Interviewer: The target is a DUF2314 domain-containing protein from unclassified Myxococcales: MIRTVLLASVLAVCVGCKGSKNDPVVSVSDTDPELNAAIAEAKRRWPEFVTAFNEGTGERFSAKYPFPKSTGSVEHVWLSVTTINADQVTGTLDNDPVGDIGHKRGETVTVPSKDISDWLYSVSGKNEMVGGFTIKVLLARERR

The starting nanobody, numbered sequentially like the target, is: EVQLVESGGGLVQAGGSLRLSCVASGITNGLLFMAWYRQPPGNERDWVATIMFDSTEYADSVKGRFTVSRDNAKNTLYLQMNSLEPEDTATYYCWDLKNDIWGQGTLVTVSS

Designer: None of these binders has been made or assayed; every structure and binding effect is a prediction.

Interviewer: What does G26S/K98W do? In CDR1, Gly26 hydrogen-bonds through its backbone to target Asp96 and Arg105. In CDR3, Lys98 salt-bridges target Asp94, hydrogen-bonds to Ser62 and Trp78, and touches Ile135.

Designer: It is predicted to be severely damaging, and no reliable binding arrangement emerges. Tryptophan cannot replace lysine's charge, a plausible cause, though both positions change together.

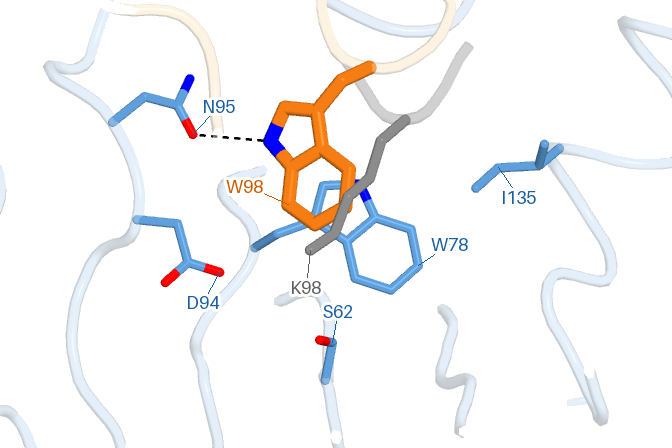
K98W near target Ser62, Trp78 and Asp94, with the old side chain gray, the new one orange and target residues blue. Here and below, any dashes link polar atoms that lie close in one sampled model; the description keeps to bonds found in a majority of the models.

Interviewer: And D54Y/S55H/W95N? CDR2's Asp54 and Ser55 touch target Asn127, while CDR3's Trp95 lies against target Leu138, Leu139 and Glu142.

Designer: This variant underperforms badly in silico. Tyr54 still meets Asn127 and His55 grazes it, but the binder's Asn95 finds no stable contact. Its Leu97 and Asp100 also lose contacts with the target's helix, so removing the large ring probably loosens that patch.

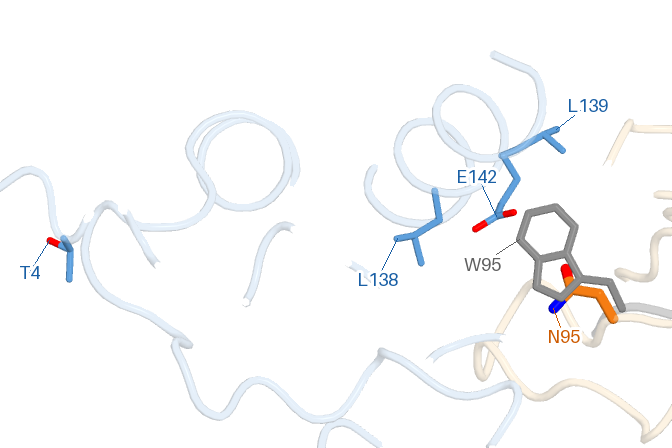
W95N beside target Leu138, Leu139 and Glu142.

Interviewer: What about F53L/D100N? Phe53 in CDR2 contacts target Arg60, Tyr121, Ser122 and Met129; Asp100 in CDR3 contacts target Thr4 and Leu138.

Designer: The pair is predicted to be beneficial and becomes the parent, the design that further changes build on. Leu53 meets target Ser122, Asn127, Glu128 and Met129, and Asn100 keeps Leu138. Binder Asp54 gains a backbone hydrogen bond to Asn127, perhaps because the smaller leucine lets CDR2 settle.

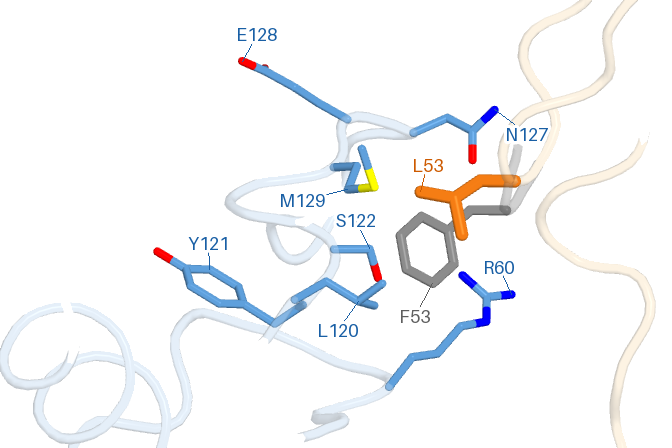
F53L among target Arg60, Ser122, Asn127, Glu128 and Met129.

Interviewer: How does F33N/N99T fare? CDR1's Phe33 rests on target Leu120 and Met129, and CDR3's Asn99 only brushes target Trp78 and Asn95.

Designer: It outperforms the parent in silico and replaces it. The binder repositions, with Asn33 against target Ile135 and Thr99 against target Asn95. Binder Met52 also reaches Ile135, and Asp54 forms a salt bridge to target Arg60, although binder Arg70 now sits near that same positive charge. Removing the ring may permit this fit, but neither change is isolated.

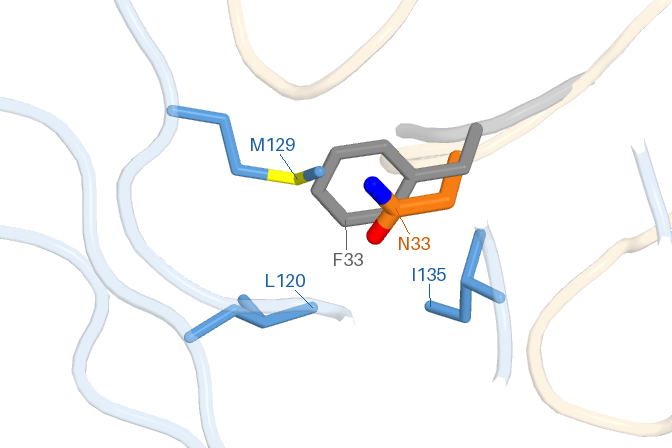
F33N with target Leu120, Met129 and Ile135.

Interviewer: Take K98Y/T99V. Lys98 engages target Ser62, Trp78, Asp94 and now Leu120, while Thr99 touches target Asn95.

Designer: That is predicted to be deleterious. Tyr98 keeps those partners and Val99 keeps Asn95, but a hydrogen bond replaces the salt bridge to Asp94. The binder shifts, also breaking its Asp54 bridge to Arg60. The lost charge pairs may outweigh the aromatic packing.

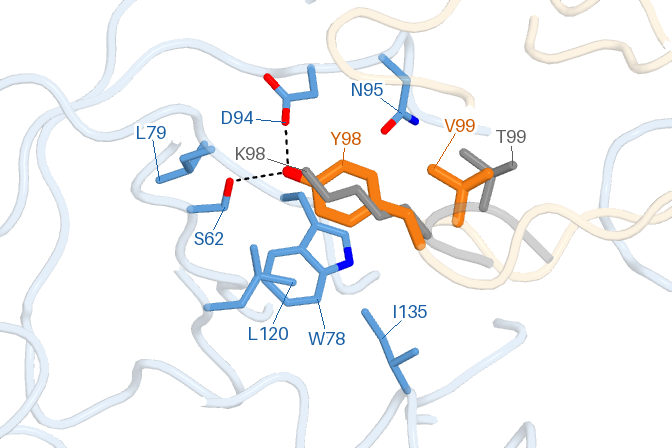
K98Y/T99V near target Ser62, Trp78, Asp94, Asn95 and Leu120.

Interviewer: What happens with G26S/T50N? Gly26 has its backbone bonds to target Asp96 and Arg105, and CDR2's Thr50 skims target Leu139.

Designer: It is predicted to be neutral, so the parent stays. Ser26 keeps the Asp96 bond but loses Arg105, while Asn50 settles against Leu139. Serine appears acceptable here, which points to K98W as the main trouble in their earlier pairing.

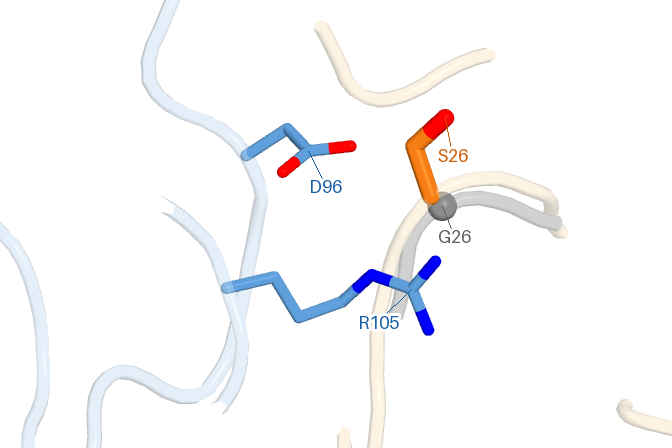
G26S beside target Asp96 and Arg105.

Interviewer: And L32K/L53M/L97K? CDR1's Leu32 touches target Arg60, Leu53 touches Leu120, Ser122 and Met129, and CDR3's Leu97 touches Ile135 and Leu139.

Designer: These are predicted to be highly damaging, leaving no trustworthy model of the complex. Lys32 could repel Arg60, and Lys97 would put a charge against a hydrophobic helix face. Either might be responsible.

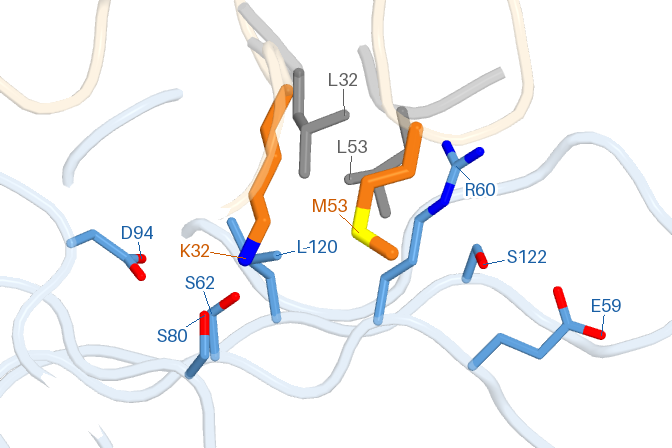
L53M and L32K, overlaid on the parent's pose, near target Arg60, Leu120 and Ser122.

Interviewer: How about N29G/L32S/N100D? CDR1's Asn29 hydrogen-bonds to target Ser80, Leu32 rests on Arg60, and Asn100 on Leu138.

Designer: The combination is predicted to be advantageous and is carried forward. Gly29 makes a backbone-to-backbone hydrogen bond with target Asp94, Ser32 has no lasting contact, and the restored Asp100 keeps Leu138. Binder Leu53 picks up Arg60, while Thr28 loses its bond to target Arg105. Glycine's flexibility may let CDR1 lie closer, though the credit cannot be separated.

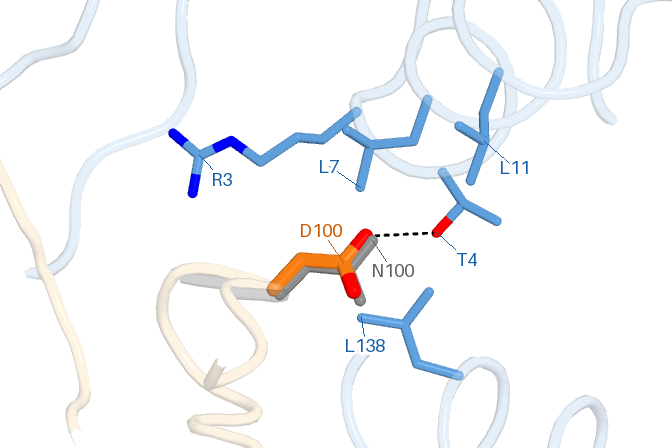
N100D near target Arg3, Thr4, Leu7 and Leu138.

Interviewer: What of S55L/E57N in CDR2? Ser55 hardly reaches target Asn127, and Glu57 salt-bridges target Arg143.

Designer: It is predicted to be tolerated, without displacing the parent. Leu55 packs against Asn127 and adds a backbone hydrogen bond, while Asn57 loses Arg143. Gain and loss may cancel, or that bridge may matter little.

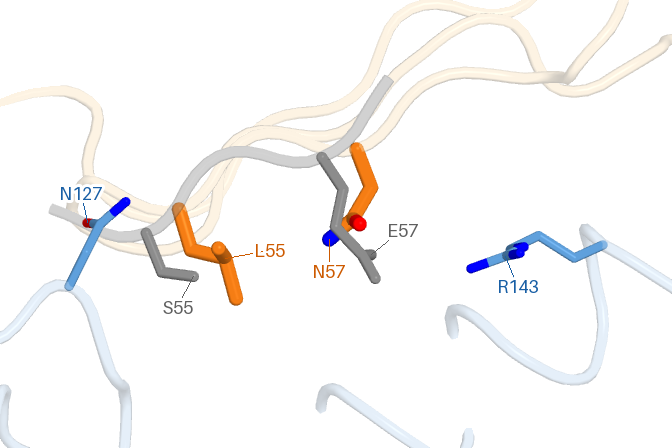
S55L/E57N with target Asn127 and Arg143.

Interviewer: Consider G29A/L97V. Gly29 bonds to the backbone of target Asp94, and Leu97 sits on target Ile135 and Leu139.

Designer: It underperforms in silico. Ala29 touches Asp94 without the hydrogen bond. Val97 keeps both partners and adds Leu138, yet binder Asn33 loses Ile135. The missing backbone bond is a possible cause, as is a poorer fit of the shorter valine.

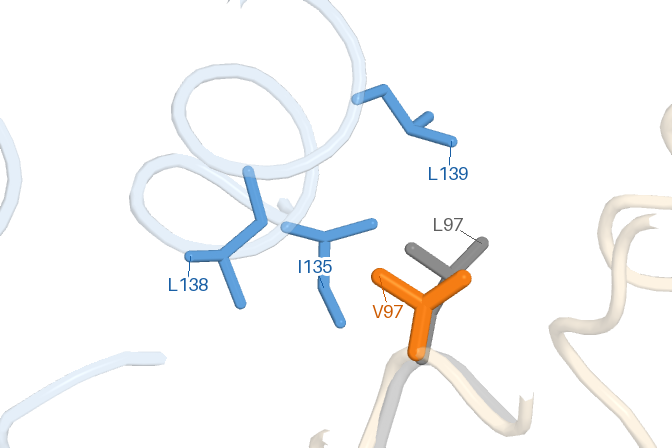
L97V against target Ile135, Leu138 and Leu139.

Interviewer: And L97N/T99S? Leu97 has those same helix contacts, and Thr99 leans on target Asn95.

Designer: The effect is predicted to be strongly deleterious, with no dependable placement of the binder. Asparagine, like lysine before it, probably suits the nonpolar Ile135 and Leu139 poorly, though Ser99 may contribute.

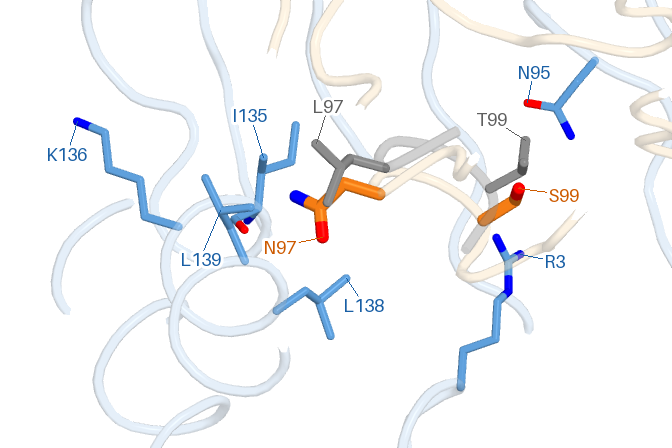
L97N/T99S, overlaid on the parent's pose, near target Asn95, Ile135 and Leu139.

Interviewer: What does N33H/D54S do? Asn33 touches target Ile135, while Asp54 bridges to target Arg60 and touches Asn127.

Designer: In silico it underperforms by a wide margin. His33 reaches target Leu120 and Met129 as well as Ile135, and Ser54 hydrogen-bonds to Asn127. But the Arg60 bridge disappears, the binder moves, and Gly29 loses its bond to Asp94. A ring at 33 may push the binder away from its favored position, with the missing charge adding to the cost.

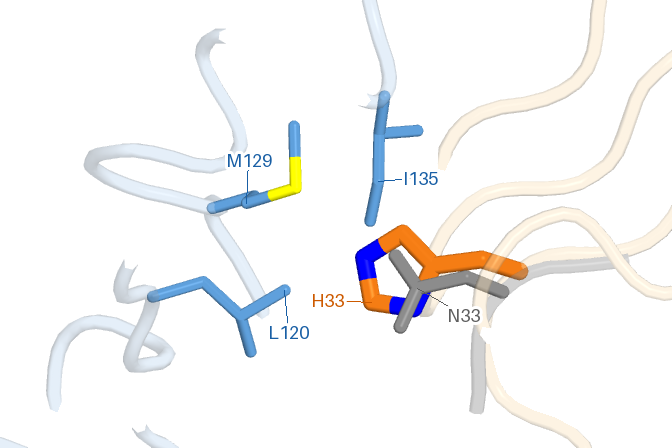
N33H among target Leu120, Met129 and Ile135.

Interviewer: How does G26W/D54S/E57F fare? The old residues hold target Asp96 and Arg105, Arg60 and Asn127, and Arg143, respectively.

Designer: It is predicted to be very damaging, and the modelled arrangement is unreliable. The partners for both salt bridges are removed, and tryptophan may crowd the backbone contact at 26. Their separate effects are unknown.

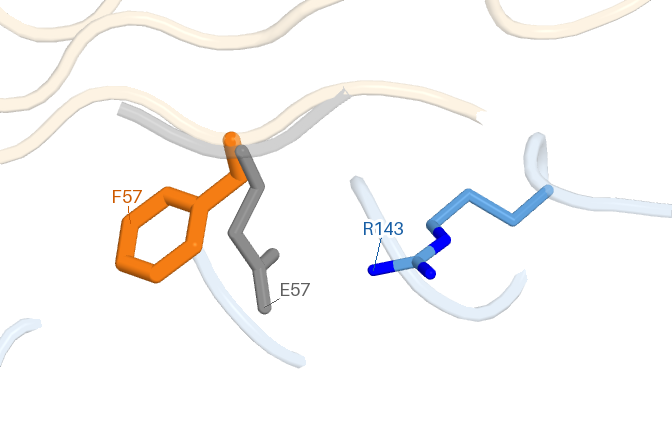
E57F, overlaid on the parent's pose, beside target Arg143.

Interviewer: What about D54G/E57D/L97F? Asp54 and Glu57 pair with target Arg60 and Arg143, and Leu97 with Ile135 and Leu139.

Designer: This one underperforms heavily in silico. Asp57 keeps its bridge and Phe97 its partners, but Gly54 loses Arg60. Binder Asn33 and Met52 both leave Ile135, and Gly29's bond to Asp94 goes too. Phenylalanine may wedge the surfaces apart, compounding the lost charge.

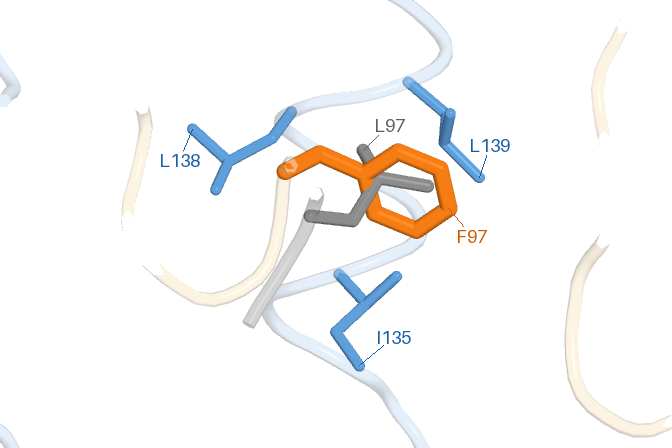
L97F against target Ile135, Leu138 and Leu139.

Interviewer: And I27N/T99Y? CDR1's Ile27 lightly contacts target Asp94, Asn95 and Arg105, and Thr99 rests on Asn95.

Designer: The pair is predicted to be deleterious. Asn27 gains a backbone hydrogen bond to Arg105, and Tyr99 adds target Trp78. However, binder Lys98 loses its bond to Ser62, and Glu1 its bond to Asp96. The bulky tyrosine may disturb the neighboring lysine.

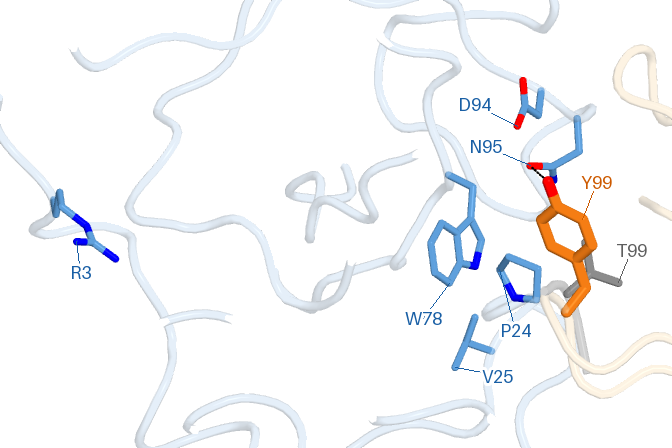
T99Y near target Trp78, Asp94 and Asn95.

Interviewer: What happens with G29N/K98F? Gly29 bonds to target Asp94, and Lys98 engages Ser62, Trp78, Asp94 and Leu120.

Designer: It is predicted to be severely damaging. Asn29 regains target Ser80, and Phe98 packs against Ser62, Trp78, Leu120 and Ile135 as the binder shifts. Yet Asp94 loses both Gly29's backbone bond and the salt bridge, which hydrophobic contact apparently cannot replace.

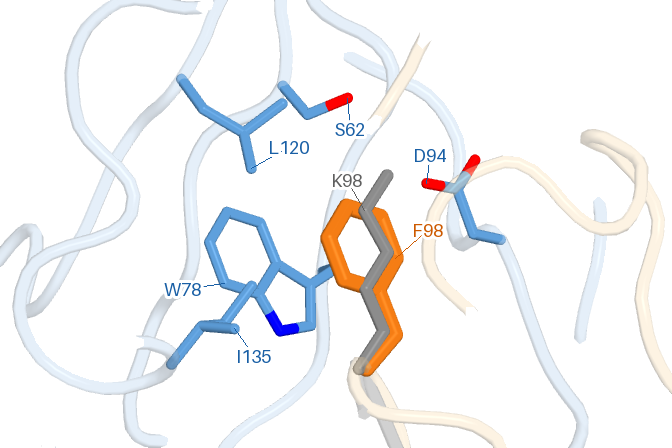
K98F among target Ser62, Trp78, Asp94, Leu120 and Ile135.

Interviewer: Which design is best overall?

Designer: The one carrying N29G/L32S/F33N/F53L/N99T. It far outperforms the start in silico, and its interface is modelled with confidence: EVQLVESGGGLVQAGGSLRLSCVASGITGGLSNMAWYRQPPGNERDWVATIMLDSTEYADSVKGRFTVSRDNAKNTLYLQMNSLEPEDTATYYCWDLKTDIWGQGTLVTVSS

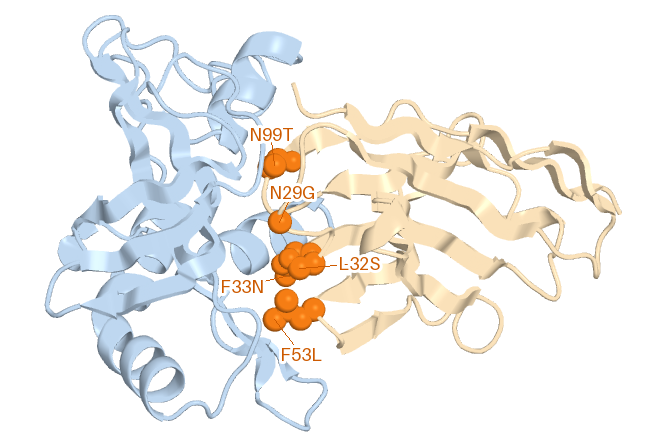
The final complex, with the target pale blue, the binder pale orange and side chains that differ from the start as orange spheres.

Interviewer: So what does this target want from a binder?

Designer: The predictions favor Lys98, pairing with target Asp94 and bonding to Ser62 and Trp78. They favor CDR1 backbone bonds to target Asp94 and Asp96, with glycine at 29 and a small residue at 26. The helix bearing Ile135, Leu138 and Leu139 seems to want hydrophobic cover from binder Trp95 and Leu97. Compact Asn33 and Leu53 accompany a fit that lets binder Asp54 pair with target Arg60, while Glu57's bridge looks more negotiable.

The predictions argue against aromatics at 98, polar or bulkier residues at 97, rings at 33 or 99, and removing Trp95 or Asp54's charge. Because the changes come in groups, each preference is an inference, but added contacts repeatedly fail to make up for lost hydrogen bonds and charge pairs.